Designing a minibinder against a bacterial helix-turn-helix regulator

Our target is a bacterial helix-turn-helix transcriptional regulator, or possibly one domain of it. Its sequence is: MKLRQWRLCAEMTQQQLANRAKVARASIAHLENGYYPPSPTMAGRICEALGSELGMELQPHEVFEQTREDGRGRMKYQPRRRS

We start from a helical minibinder of 94 residues: SLEAKEIREKLKKYFEGEDATIAFVAVRFVFKLVKIRNKPERFKRLARIFKAVFKSESFLERLAEFLREQGEEEALEILEELIKEKREERRRRQ

Structure prediction before any mutation:
Amino acid sequence: MKLRQWRLCAEMTQQQLANRAKVARASIAHLENGYYPPSPTMAGRICEALGSELGMELQPHEVFEQTREDGRGRMKYQPRRRS
Amino acid sequence: SLEAKEIREKLKKYFEGEDATIAFVAVRFVFKLVKIRNKPERFKRLARIFKAVFKSESFLERLAEFLREQGEEEALEILEELIKEKREERRRRQ
């Protein structure tokens, strides 16, 4: 599952997740669109916010690893990434 | 009814790796659908989200097997109806 699906399961808007994770809303939108990977700190905050709402512990690889790999979100165009 | 830790451990018999984590979320989502089924607007909205998020029919069939073994009859009925709806929707879109 990708970040958007995790957020929808938690019944949160992008703004609500951003507030809970102490990150900018634009960062949530960019991560959901696959523009760049999160930093370790950002990934940890987002997973903690999601896990708290869902009542479970989430690891960053359970939320974000698919954005690099899977058959759908697989980046055929990763070369231009700036992060 | 089941505690989160107990549910997660039992799901490992039906799902491996990350699928067990995804199944845990799916089970709790279906339990929420049971609780709100007397609220038609919210139920319809969340059921639509469930079908959009959990797309794999084989995954959902295995989730149904889990619910059946646990005796979760109301959850099972809802999940089976959602699976039936997904199949009908796929047929019409082909």

The site joins the target's first helix, around W6 and C9, with a later stretch running from E53 to E62. The binder faces it mainly with helices 2 and 3. Nothing here is measured: every structure and every outcome is computed. Each candidate is built on the best design so far, which I call the reference, and compared with it. Replacements are always in the binder.

Candidate 1. We begin with F24->R, F29->Y and V53->L. F24 rests on the target's M56, F29 on its C9, and V53 on its M1, Q5 and C9. My guess, from the prediction, is that this trio weakens binding. No reliable pose emerges. Three nonpolar contacts change together, so I cannot single one out.

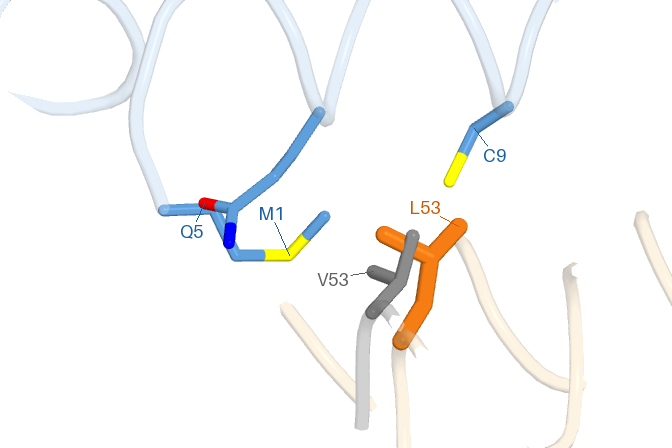
V53->L beside the target's M1, Q5 and C9, with the old side chain gray, the new one orange and target residues blue. In every panel, a dashed line is a polar contact in that particular model; a bond that most other predictions lack is treated as absent in the text.

Candidate 2. Next come L46->D and V53->I. L46 lies against the target's E11, and V53 against its M1, Q5 and C9. The variant is predicted to lose affinity. Its placement is uncertain, but an aspartate beside E11 would bring two negative charges together, a plausible cost.

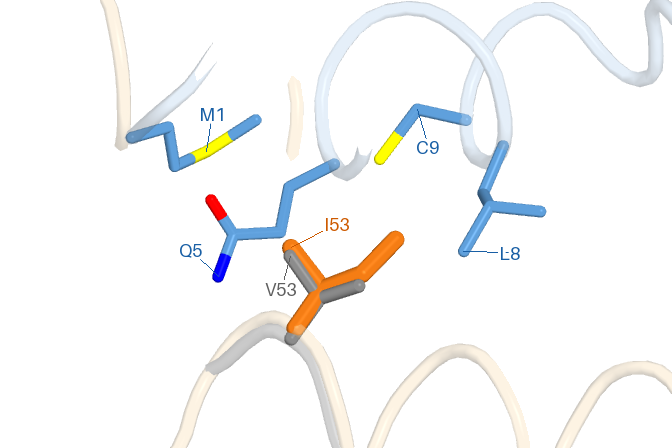
V53->I, laid onto the reference pose, with the target's M1, Q5, L8 and C9.

Candidate 3. Here we make V25->F and V53->R. V25 sits among the target's W6, C9 and M56, and V53 shares the contact with C9. In the model, these replacements within the binding region disfavor binding. There is no dependable pose to inspect; perhaps the larger side chains crowd spaces that suit valine.

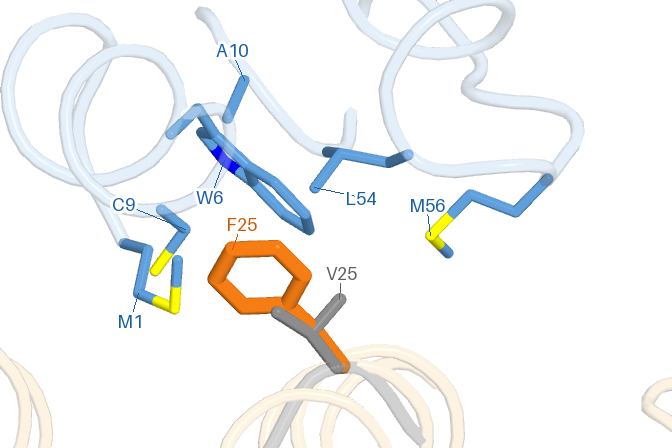
V25->F, laid onto the reference pose, with target residues including W6, C9 and M56.

Candidate 4. This one carries T21->N, F29->I and R90->K. T21 hydrogen-bonds to the target's E62, F29 touches its C9, and R90, in helix 5, has no lasting contact. Affinity is estimated to be higher than that of the reference, so all three are carried forward. The pose shifts, and I29 stays on C9. N21 keeps the bond to E62, adds one to the target's E57 backbone and packs against its M56. An amide can both donate and accept hydrogen bonds, which may suit this spot, although the credit belongs to the trio.

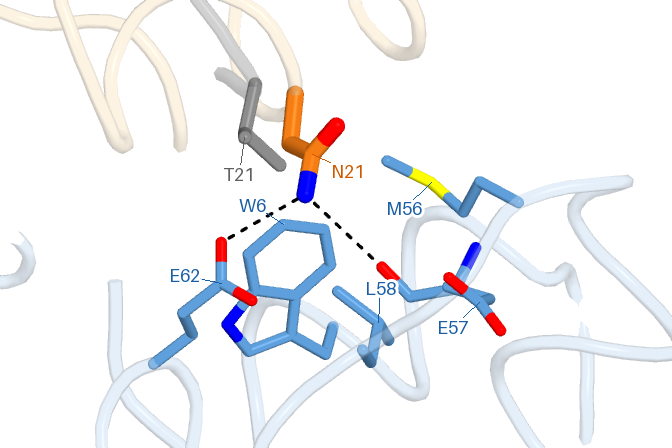
T21->N with the target's W6, M56, E57, L58 and E62.

Candidate 5. Now take A52->E in helix 3 and K84->E in helix 5, where neither original residue steadily touches the target. Binding-wise, the variant is predicted to be improved, and it becomes the reference. Neither glutamate makes a steady contact at this stage, so the contacts leave the gain unexplained.

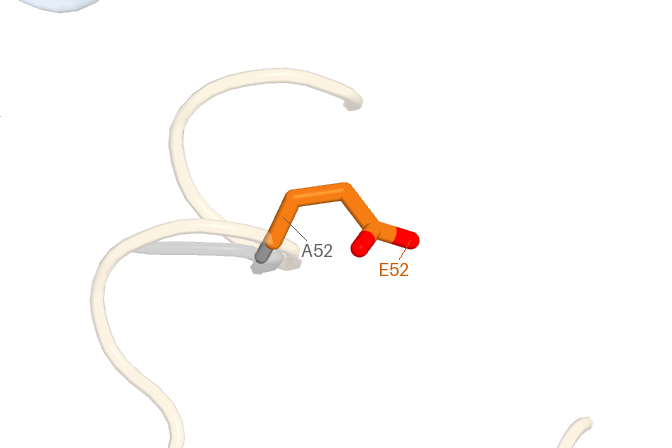
A52->E, with no target residue near enough to be drawn.

Candidate 6. We try N21->E and L46->R. N21 engages the target's M56 and E62, while L46 leans on its E11. Going by the prediction, my guess is that the pair greatly weakens binding. The model finds no trustworthy pose. A glutamate at 21 could repel E62, and arginine, though opposite in charge to E11, may not reproduce leucine's packing.

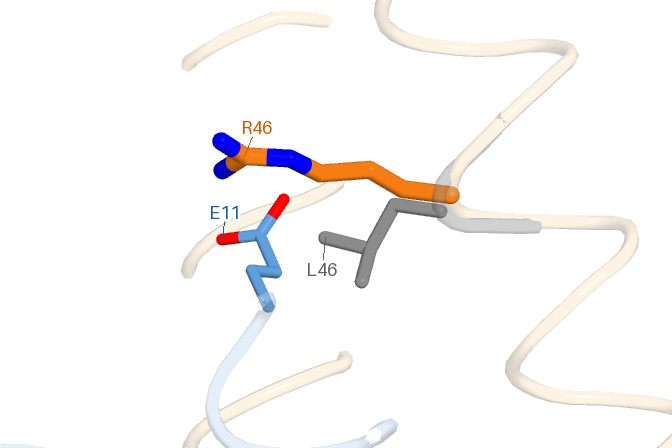
L46->R, laid onto the reference pose, with the target's E11.

Candidate 7. The replacements are Y14->R in helix 1 and S56->D in a loop, both at positions without a persistent target contact. This variant gains affinity in the calculation, and we keep both. The new residues form no persistent contact either, so the interface offers no clear reason.

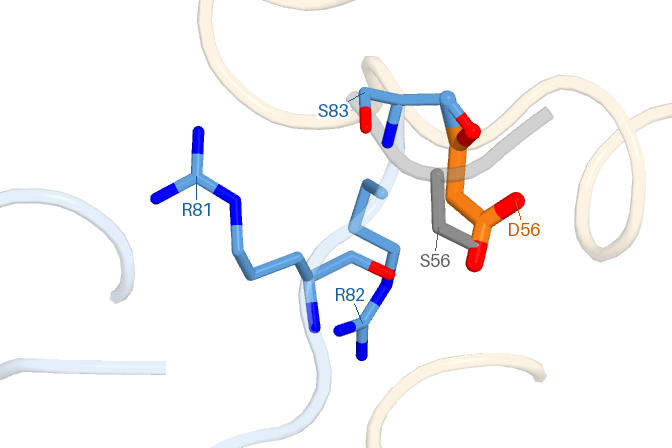
S56->D with the target's R81, R82 and S83.

Candidate 8. We combine K32->E, L46->N and I49->V. K32 forms a salt bridge with the target's E11, L46 packs against that same glutamate, and I49 meets the target's L8. Together, these replacements are predicted to strongly disfavor binding. No pose is convincing. Reversing the charge at 32 would turn attraction into repulsion, and the other two changes remove nonpolar surface.

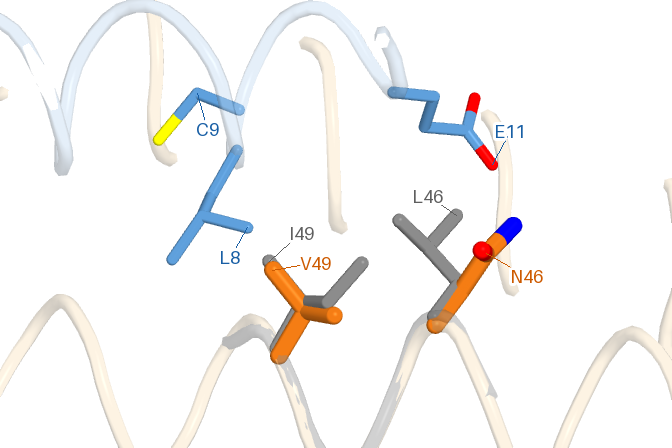
I49->V and L46->N, laid onto the reference pose, with the target's L8, C9 and E11.

Candidate 9. Consider K32->I with E57->Y. K32 pairs with the target's E11, and the binder's E57, in helix 4, has no regular partner on the target. Estimated affinity is far lower than the reference's. The pose is unresolved, but isoleucine cannot make a salt bridge, and I suspect that matters.

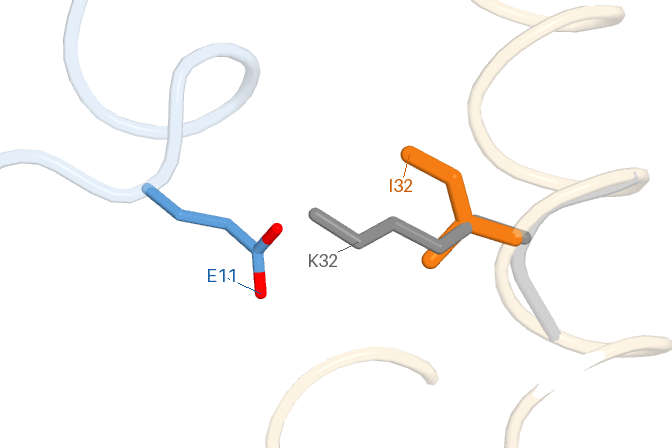
K32->I, laid onto the reference pose, with the target's E11.

Candidate 10. At the same positions, the lysine facing the target's E11 and the glutamate without a partner, we make K32->V and E57->N. Binding-wise, the modelled variant is severely impaired. The binder takes a different pose, with V32 just grazing the target's L54 and M56 and N57 still unengaged. The salt bridge may help hold the binder in place.

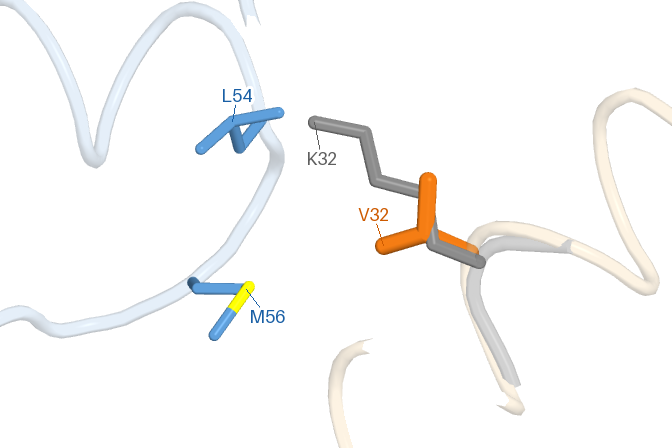
K32->V, with the old binder laid onto the new pose, beside the target's L54 and M56.

Candidate 11. We turn to R8->K and V25->A. R8, in helix 1, hydrogen-bonds to the target's G55 backbone, and V25 packs against its W6, C9, L54 and M56. My guess from the model is that this pair strengthens binding, and it gives us a new reference. K8 keeps the backbone bond, while A25 only brushes W6, C9 and M56. The binder's R28 trades its bond to the target's L54 backbone for one to the C9 backbone, and gains a salt bridge with the target's E53. The smaller residue at 25 may allow that rearrangement, though it is not tested alone.

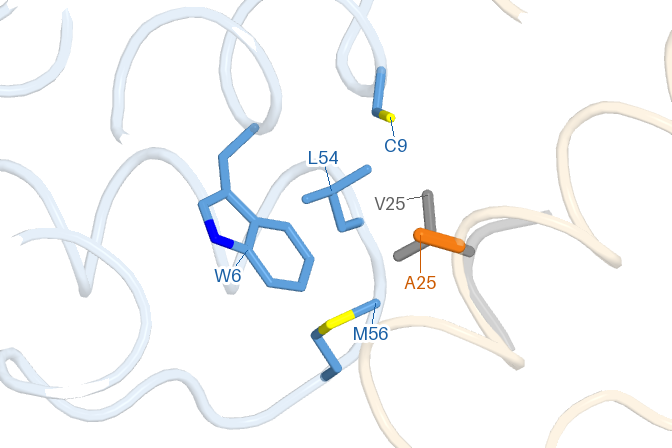
V25->A with the target's W6, C9, L54 and M56.

Candidate 12. Next are I22->E and K32->S. I22 packs against the target's M1 and W6, and K32 bridges to its E11. The variant is expected to lose much of its affinity. E22 retains the packing and adds a hydrogen bond to the M1 backbone, but S32 has no steady contact, and the binder's E18 loses its bond to the target's H61. The missing salt bridge is again a likely contributor.

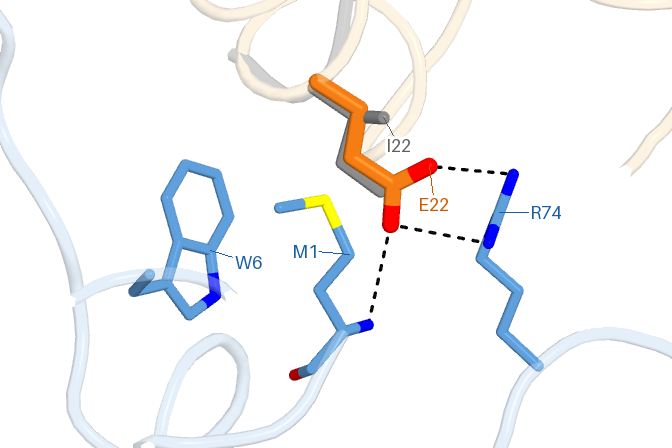
I22->E with the target's M1, W6 and R74.

Candidate 13. Here we pair I22->V with R28->Y. I22 covers the target's M1 and W6. R28 hydrogen-bonds to the target's C9 and E53 backbones, forms a salt bridge with E53 and lies on L54. These replacements are computed to disfavor binding. V22 keeps both partners, whereas Y28 keeps only L54. Tyrosine lacks arginine's charge and multiple hydrogen-bond donors, which probably accounts for some of the loss.

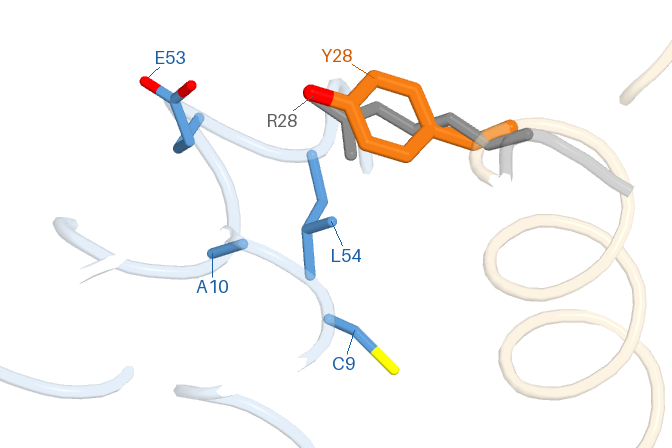
R28->Y with the target's C9, A10, E53 and L54.

Candidate 14. We make F24->L and F54->I. F24 contacts the target's M56, and F54, in a loop, contacts its M1 and C9. Affinity is estimated to fall below the reference's. L24 still meets M56, but I54 hardly reaches M1 and leaves C9. K8 loses its bond to the target's G55, and R28 swaps its C9 bond and E53 salt bridge for a bond to the target's L54 backbone. The aromatic rings may support those polar contacts by setting how the binder sits.

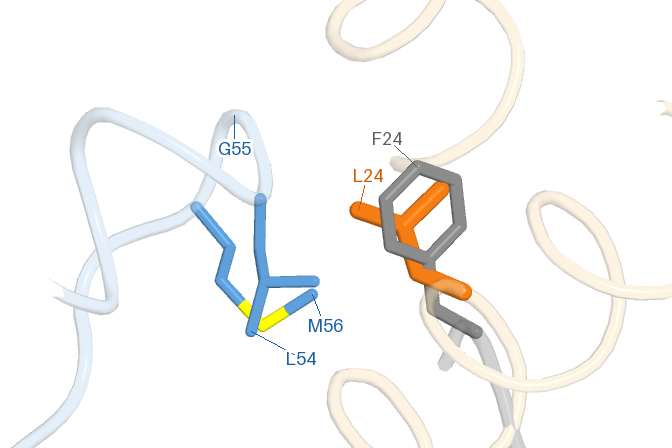
F24->L with the target's L54, G55 and M56.

Candidate 15. Now I22->V comes with L46->W. I22 rests on the target's M1 and W6, and L46 on its E11. Binding-wise, the prediction is that the variant is impaired. Both new residues keep those partners, yet R28 loses its C9 bond and E53 salt bridge. Changes in side-chain size may be felt across the interface.

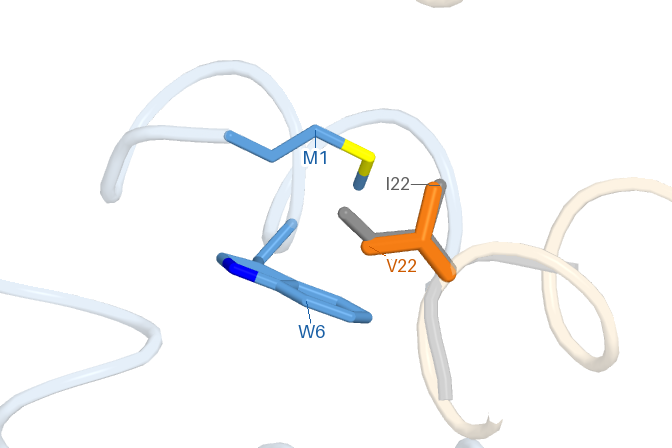
I22->V with the target's M1 and W6.

Candidate 16. We try F24->Y and K32->E, where F24 lies on the target's M56 and K32 pairs with its E11. My guess, following the calculation, is that they sharply weaken binding. In a different pose, Y24 touches the target's W6 and hydrogen-bonds to its E62, while E32 lands on its M56. As with every replacement of K32, losing the attraction to E11 is a plausible cause.

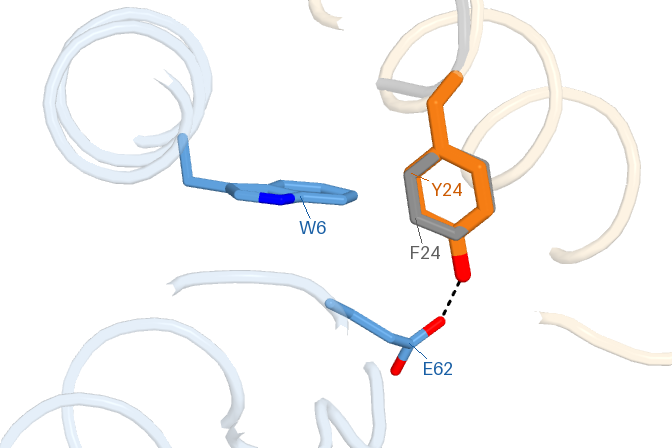
F24->Y, with the old binder laid onto the new pose, beside the target's W6 and E62.

The best design is candidate 11, with a confidently modelled interface and far better predicted binding than the start. It carries R8->K, Y14->R, T21->N, V25->A, F29->I, A52->E, S56->D, K84->E and R90->K: SLEAKEIKEKLKKRFEGEDANIAFAAVRIVFKLVKIRNKPERFKRLARIFKEVFKDESFLERLAEFLREQGEEEALEILEELIEEKREEKRRRQ

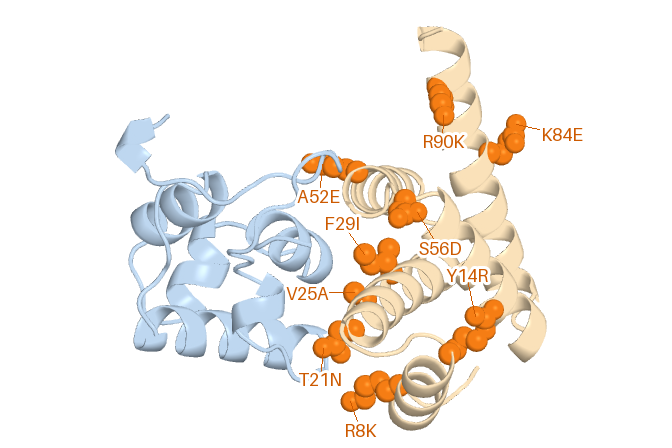
The final complex, with the target pale blue, the binder pale orange and side chains that differ from the start as orange spheres.

So what does this target want? The predictions favor a nonpolar center: the binder's I22, F24, I29, I49, V53 and F54 cover the target's M1, W6, L8, C9 and M56, with a small residue at binder position 25. Around it, they favor positive charges at K32 and R28, facing the target's E11 and E53, and leucine at 46 against E11. The binder's N21 supplies an amide for the target's E57 backbone and E62. In the final model, K8, E18 and E52 also engage the target's G55, H61 and R4, respectively.

The predictions argue most strongly against giving up K32. They also discourage enlarging positions 25 and 53, replacing R28 or L46, shrinking I22 or the phenylalanines at 24 and 54, and placing acids at 21, 32 or 46. Because every candidate combines replacements, these preferences for individual positions remain inferences.